Side-chain changes in a minibinder against a bacterial DUF1874 protein

The binder covered an exposed strand edge and the neighbouring loops of its target, a bacterial DUF1874 domain-containing protein. This surface mixed backbone groups available for pairing with hydrophobic, polar and charged side chains. All structures and outcomes here were computed predictions, and none was tested experimentally.

Target sequence: MQPISTTPASLPIGIFNGTVVTTDGLYRVQQISVEAARALVSNQAITSAVGHQAAAHLISEILGVFVAENRIQFIQQPGQLAIAIKLNIRPPEGAVLSKEEMLSIGYTLRLIERLE

Starting binder, 91 residues: GRLLVRVTVTDEDGTPVPAKIAGYDYNDDNFDDYEFELEVDGVEQETSSIDLFNIDLDDLEPGETREYTFVLIYDGDNILTVTISVINEAQ

Folding the sequences together gives this model.
């Protein structure tokens, strides 16, 4: 039992750095663990809306997948999942943070489901 | 907890508009040109100390609600009102 077609028609999981969704809609939001977030992104395509290189590097390490720097407006669609990473302190542009620096900054992961 | 969040975006006349400000890295320069006003449950806040992207949506008690009203003023004349209504769904 090898190939599991998990959801080939599913929208990619949006990845962004922030705490507030400003797209008109109804959402369910909950904090999730790193382990749960990694499981989600390992099983489904992602689309990045992380607009700073240092944040994209950090988020890639947190999630265990490549998250590109991509300065776009993310408009979450009904039925689409998103993972928001809220960093407690914004790193300077272009910074390469050590593991210790990332740990001292701290972060929260949120799963966002758009219901309407 | 698990939050149910309704976001509504309107112009200065209260007419719904397509969202023009969506999730991306909110610390970039695109938001440096905004000024904004904030009310929390109808109470005006000092806007200089609050960033749209620093609101902690997780500090509600189970069953508690909160409403944020952001009035964003950009490009001199363009006004958007973002209303964020939150309830903590107790499990």
């Amino acid at each position: 039992m090898q190939p599991i077609s998990t959801t080939p028609a599913s929208l990619p999981i949006g990845i962004f750095n922030g705490t507030v969704v400003t797209t008109d809609g109804l959402y369910r939001v909950q904090q999730i663990s790193v382990e749960a977030a990694r499981a989600l992104v390992s099983n489904q395509a992602i689309t990045s809306a992380v607009g700073h290189q240092a944040a994209a590097h950090l988020i890639s390490e947190i999630l265990g997948v490549f998250v590109a720097e991509n300065r776009i407006q993310f408009i979450q669609q009904p039925g689409q999942l998103a993972i928001a990473i809220k960093l407690n302190i914004r790193p300077p542009e272009g910074a390469v943070l050590s593991k210790e620096e990332m740990l001292s900054i701290g972060y929260t992961l949120r799963l966002i489901e758009r219901l309407e | 907890g698990r939050l149910l969040v309704r976001v509504t975006v309107t112009d200065e006349d209260g007419t719904p508009v397509p969202a023009k400000i969506a999730g991306y890295d909110y610390n970039d320069d695109n938001f440096d040109d905004y000024e904004f006003e904030l009310e929390v449950d109808g109470v005006e806040q000092e806007t200089s100390s609050i960033d749209l992207f620093n609101i902690d949506l997780d500090d509600l008690e189970p069953g508690e609600t909160r409403e944020y009203t952001f009035v964003l003023i950009y490009d001199g004349d363009n006004i958007l009102t973002v209303t964020i209504s939150v309830i903590n769904e107790a499990q």

At the start, the binder's first strand paired through its backbone with the target's Gly25, Tyr27 and Val29, while a long loop reached toward the target's His52, Arg71 and Gln73. Each candidate carried several binder changes and was compared with the parent, the best design up to that point.

The first candidate, with Ala19 to Leu, Tyr24 to Asn and Asn27 to Glu, was predicted to bind more avidly than the parent. Leu19 packed against the target's Thr22 instead of Thr23 and took over the binder Lys20's backbone hydrogen bond to the target's Gln73. Asn24 gave up the tyrosine's packing on the target's Ala49 and Gln73. The longer Glu27 hydrogen-bonded to the target's His52, previously only grazed, perhaps outweighing repulsion from the target's Glu93. All three changes were kept.

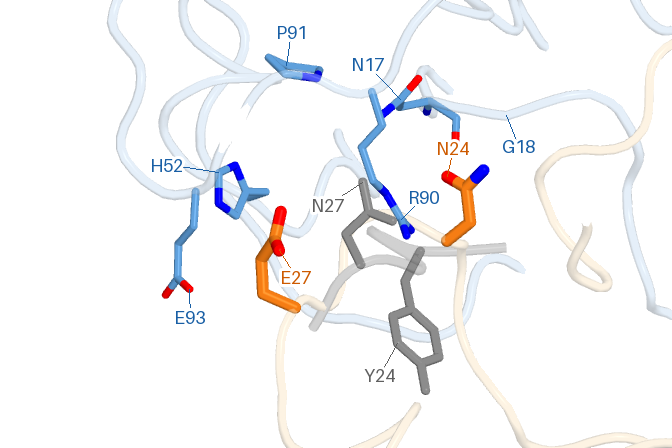
Tyr24 to Asn and Asn27 to Glu, overlaid near the target's Asn17, His52 and Glu93, with old side chains gray, new ones orange and target residues blue. Only one of the repeated predictions is pictured each time, with dashes for its possible hydrogen bonds; the description keeps to bonds found in a majority of the models.

With Lys20 to Pro, Asp25 to Asn and Glu27 to Asp, predicted binding stayed about level. Position 20 had hardly touched the target. Asn25 moved from the target's Gly51 and His52 to Phe16 and Asn17, while Asp27 picked up the hydrogen bond to the target's Gly51 backbone. Contacts seemed merely redistributed, and the parent stayed.

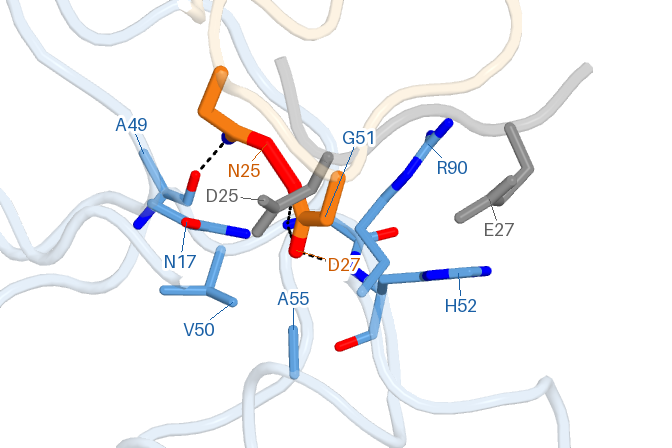
Glu27 to Asp and Asp25 to Asn near the target's Asn17, Gly51 and His52.

With Arg6 to Phe, Phe31 to Leu and Asp58 to Lys, the binder likely ranked far below the parent, and no reliable complex emerged. In the parent, Arg6 and Asp58 had formed salt bridges with the target's Glu116 and Arg110, whereas Phe31 made no lasting contact. Removing those pairings and setting a lysine against an arginine plausibly did the damage.

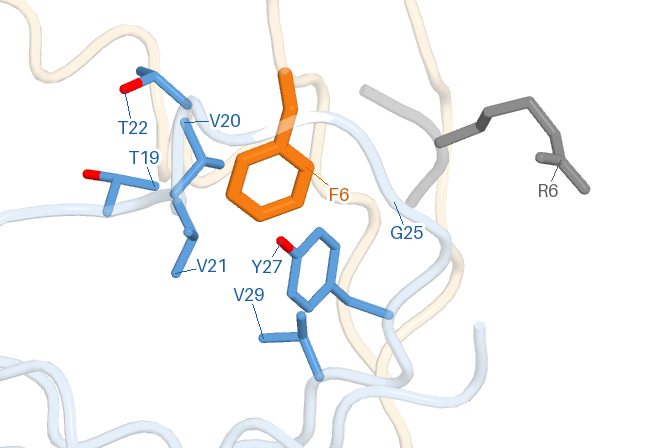
Arg6 to Phe, placed on the parent's pose, with the target's Gly25, Tyr27 and Val29.

The predicted effect of Val9 to Ala, Leu19 to Met, Asp25 to Ser and Asp28 to Asn was weaker engagement. Ala9 kept its backbone hydrogen bond to the target's Asp24, but Met19 lost its own to Gln73. Ser25 only brushed the target, and neutral Asn28 surrendered the salt bridge with the target's Arg71.

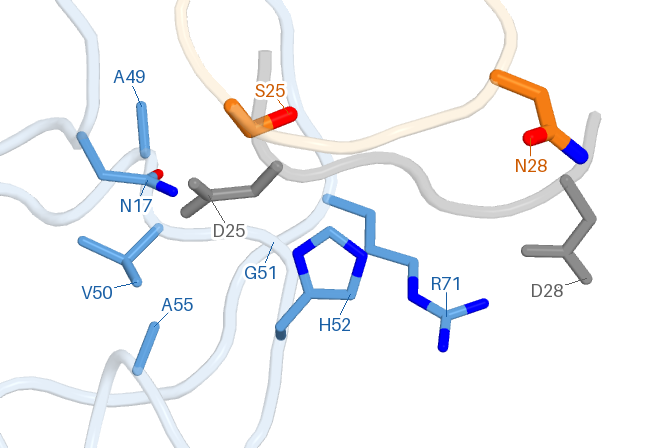
Asp25 to Ser and Asp28 to Asn near the target's Gly51, His52 and Arg71.

The variant with Val5 to Ile, Asp25 to His, Tyr26 to Gln and Phe53 to Gln was expected to bind less avidly than the parent. Ile5 preserved valine's contacts, but the binder shifted. His25 turned to the target's Arg71, Gln53 left the target's Thr22 for Arg90, and Gln26 found no partner. The binder's Leu19 contacts and Asp28 salt bridge disappeared, apparently without enough compensation.

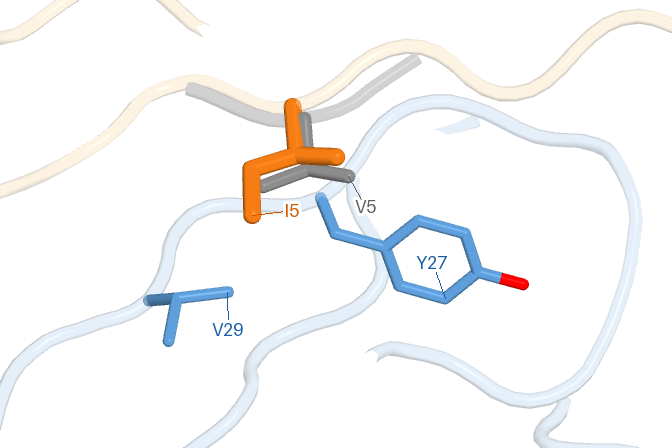
Val5 to Ile beside the target's Tyr27 and Val29.

With Arg2 to Leu and Leu57 to Tyr, predicted binding fell sharply, leaving no trustworthy pose. Arg2 had lain against the target's Arg28 and Gln30, and Leu57 against its Thr19. A bulky tyrosine may have fitted poorly there, though either change could have been responsible.

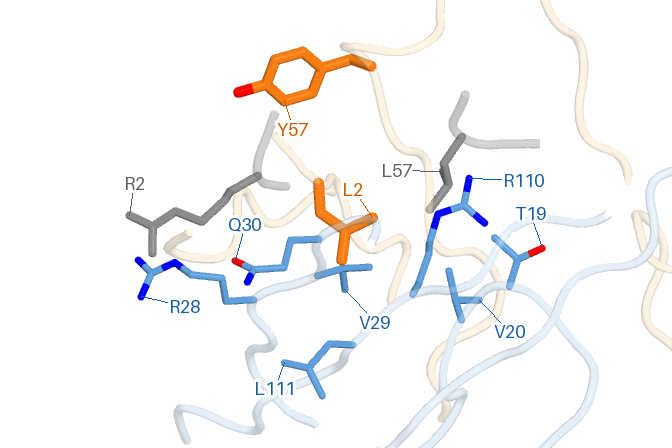
Arg2 to Leu and Leu57 to Tyr on the parent's pose, near the target's Thr19, Arg28 and Gln30.

With Leu19 to Phe, Ile21 to Thr, Ala22 to Pro and Asp29 to Ala, the binder likely ranked alongside the parent, which was retained. Phe19 reproduced leucine's contacts, suggesting room for a larger hydrophobic group. Thr21 gained a backbone hydrogen bond to the target's Gln73 as Pro22 loosened against it, and Ala29 merely grazed the target's Arg71.

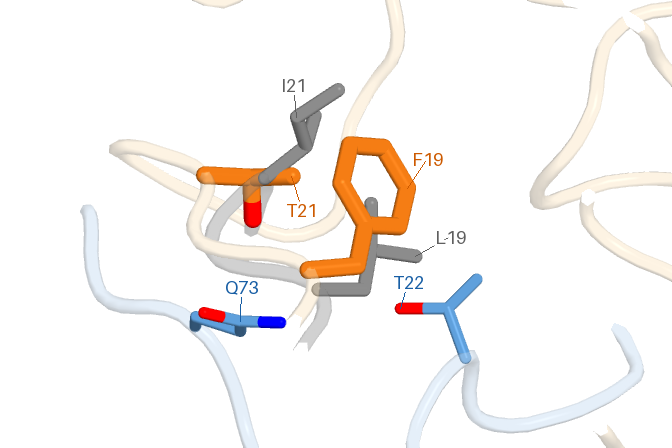
Leu19 to Phe and Ile21 to Thr beside the target's Thr22 and Gln73.

The modelled effect of Leu3 to Trp and Tyr26 to Pro was improved engagement. Trp3 kept the backbone pairing with the target's Val29 and added packing on Val29 and Gln30, as suits a broad ring. The binder's Gly1 also paired with the target's Gln31, extending the sheet. Pro26 made no lasting contact, but the tyrosine had scarcely made any. Both changes were carried forward.

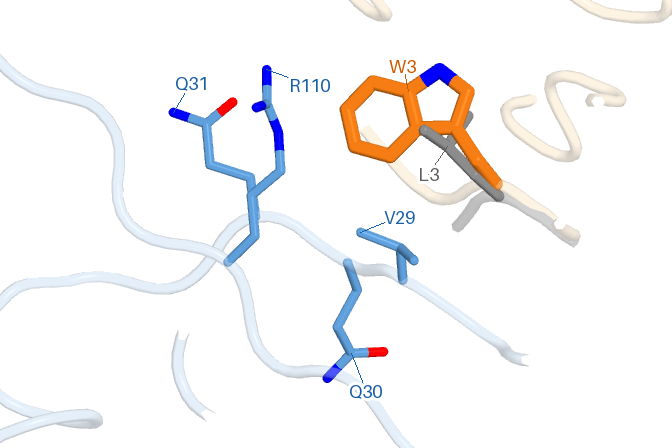
Leu3 to Trp beside the target's Val29, Gln30 and Gln31.

The Val9 to Asn and Gly23 to Tyr variant was predicted to bind far less avidly than the parent, with no dependable placement. Val9 had packed on the target's Asp24, and Gly23 had skimmed its Arg71. Asparagine favours strands less than valine does, and replacing glycine may have strained the loop.

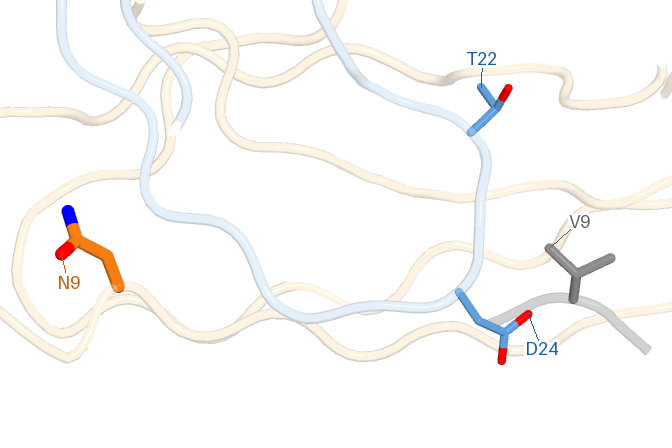
Val9 to Asn on the parent's pose, near the target's Thr22 and Asp24.

With Pro18 to Leu, Ala22 to Asn and Gly23 to Ala, predicted binding dropped steeply, again without a credible complex. These positions had little or no target contact, so lost contacts could not explain it. The proline or glycine may have supported the loop's shape.

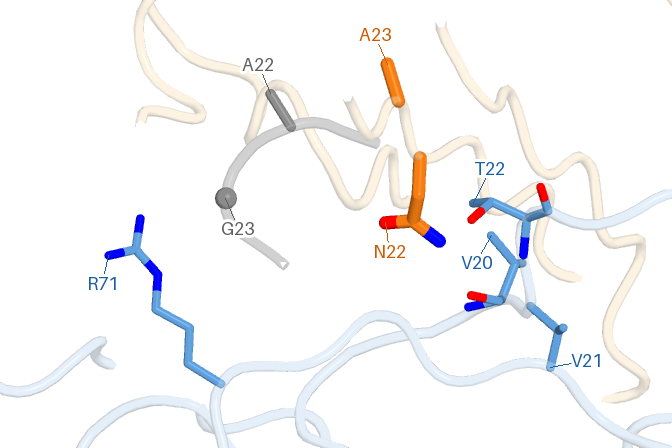
Ala22 to Asn and Gly23 to Ala on the parent's pose, with the target's Thr22 and Arg71.

With Leu4 to Trp, Arg6 to Phe and Asn24 to Phe, the binder likely ranked below the parent. Trp4 extended its packing to the target's Leu115, but Phe6, though resting on the target's Gly25 and Leu26, could not replace the Glu116 salt bridge. Phe24 found no steady partner, and the binder's Asn54 lost its hydrogen bond to the target's Lys86. Since this complex still formed, Phe6 alone probably did not explain the earlier loss of a pose.

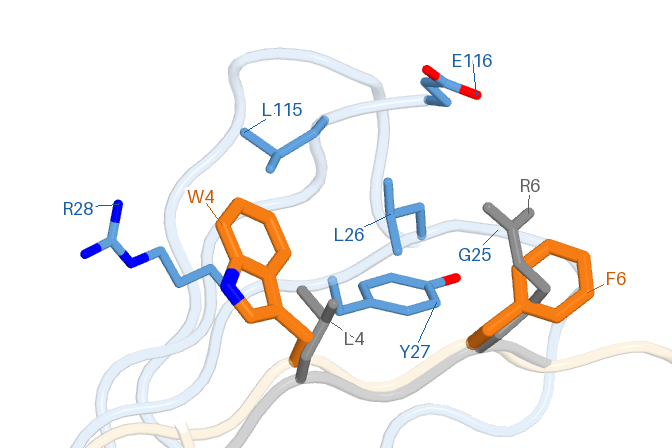
Leu4 to Trp and Arg6 to Phe near the target's Leu26, Leu115 and Glu116.

The computed effect of Ala22 to Asn, Asp29 to Pro, Val86 to Ile and Ala90 to Pro was stronger engagement. Unlike the alanine, Asn22 hydrogen-bonded to the target's Ile72 backbone and packed on its Gln73. The binder's Asp25 gained salt bridges with the target's Arg71 and Arg90. The other changed residues made no lasting contact but may have acted through the fold. All four were kept, and Asn22's presence here cast suspicion on Leu18 or Ala23 in its earlier outing.

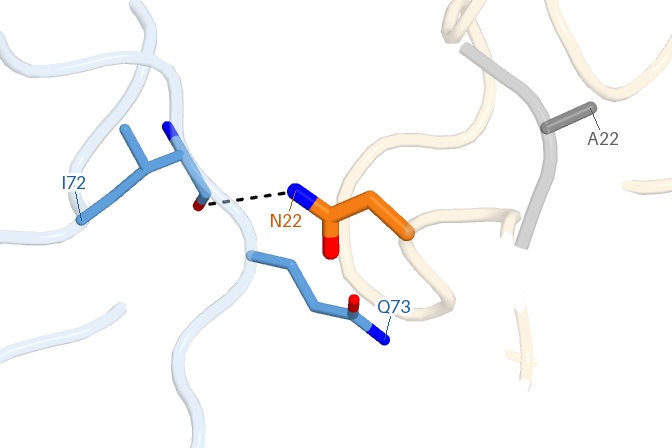
Ala22 to Asn beside the target's Ile72 and Gln73.

The Arg2 to Ala and Glu27 to Asp variant was expected to bind less avidly than the parent. Alanine relieved a like-charge approach to the target's Arg28 but sacrificed packing. Asp27 still paired with the target's Arg90, yet lost the His52 hydrogen bond, and the binder's Asp25 lost its salt bridges. Aspartate here had earlier accompanied a level result, so its share of the blame was uncertain.

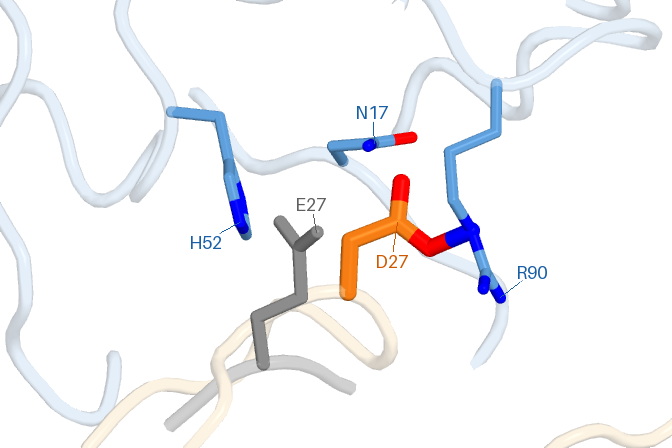
Glu27 to Asp near the target's Asn17, His52 and Arg90.

With Trp3 to His and Asn22 to Asp, predicted binding went down. The smaller His3 ring retained backbone pairing but no longer packed on the target's Val29 and Gln30. Asp22, lacking an amide donor, lost the hydrogen bond to the target's Ile72 backbone. The binder's Glu27 also parted from the target's Arg90.

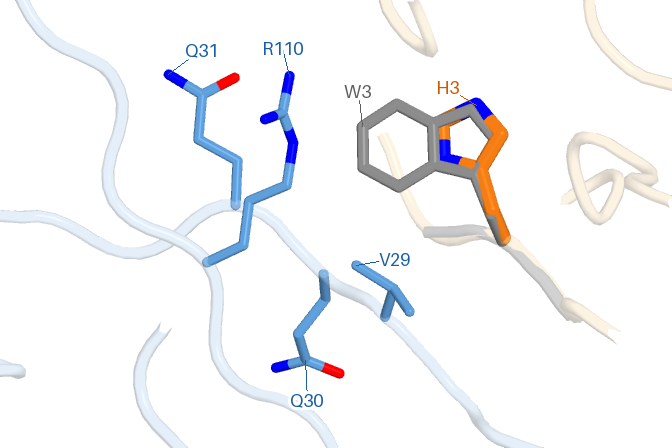
Trp3 to His beside the target's Val29, Gln30 and Gln31.

With Val9 to His, Asn24 to Thr and Pro26 to Asp, the binder likely ranked far below the parent, despite new hydrogen bonds from His9 to the target's Thr22 and Asp24 and from Asp26 to its Asn17. In the parent, Asn24 had come to hydrogen-bond to the target's Val20 backbone, and Pro26 to rest on its Arg90. Those contacts vanished, together with the salt bridges of the binder's Asp25, suggesting a disturbed loop.

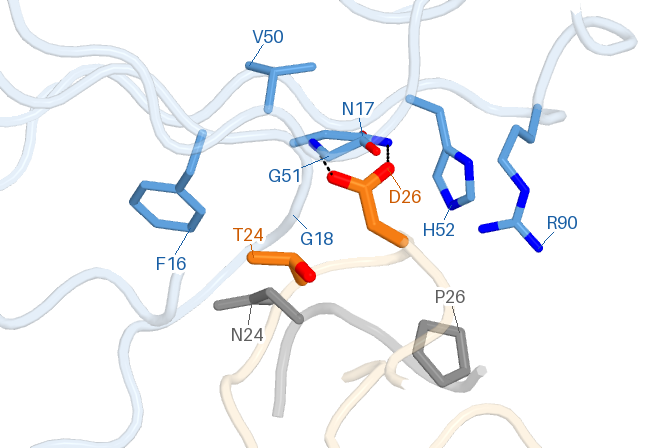
Asn24 to Thr and Pro26 to Asp near the target's Phe16, Asn17 and Arg90.

The predicted effect of Arg2 to Gln and Asn24 to Ser was reduced engagement. Gln2 preserved arginine's packing without the repulsion. Ser24 still touched the target's Phe16 but, perhaps being too short, missed the Val20 backbone, and the binder's Asp25 lost its salt bridge to the target's Arg90.

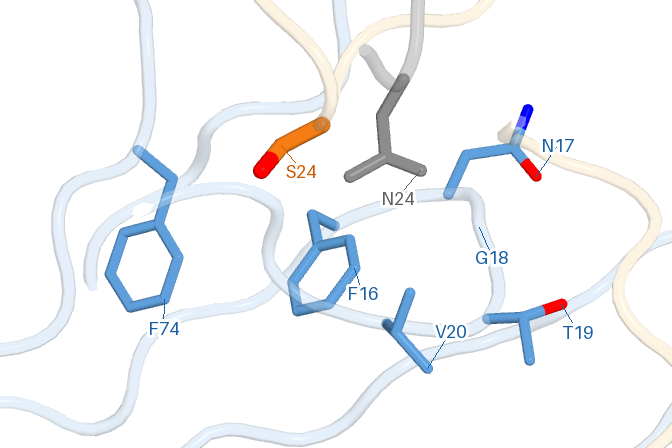
Asn24 to Ser near the target's Phe16 and Val20.

The best design overall was therefore the twelfth candidate, predicted to bind far better than the start, with a confidently modelled interface. It had acquired Trp3, Leu19, Asn22, Asn24, Pro26, Glu27, Pro29, Ile86 and Pro90.

Final sequence: GRWLVRVTVTDEDGTPVPLKINGNDPEDPNFDDYEFELEVDGVEQETSSIDLFNIDLDDLEPGETREYTFVLIYDGDNILTVTISIINEPQ

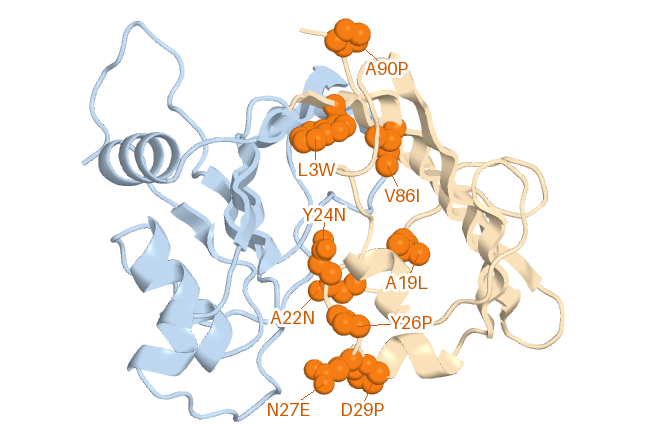
The final complex, with the target pale blue, the binder pale orange and side chains that differ from the start as orange spheres.

The predictions favoured a binder strand paired along the target's Gly25 to Gln31, with a large aromatic at binder position 3 and hydrophobic residues at 5, 7 and 9. Binder Leu19, Phe53, Ile55 and Leu57 supplied hydrophobic packing across the target's residues 17 to 22. In the long loop, asparagines at 22 and 24 suited the target's exposed backbone, while acids at 25 and 27 met its Arg71, Arg90 and His52. Binder Arg6, Asp58 and Glu89 complemented the target's Glu116, Arg110 and Arg28.

Because changes always came in groups, individual preferences remained inferences. The predictions argued against breaking those charge pairs, shrinking Trp3, putting polar residues at 9 or tyrosine at 57, and replacing Pro18, Gly23 or Asn24. They also favoured keeping Arg2, despite its like-charged neighbour on the target.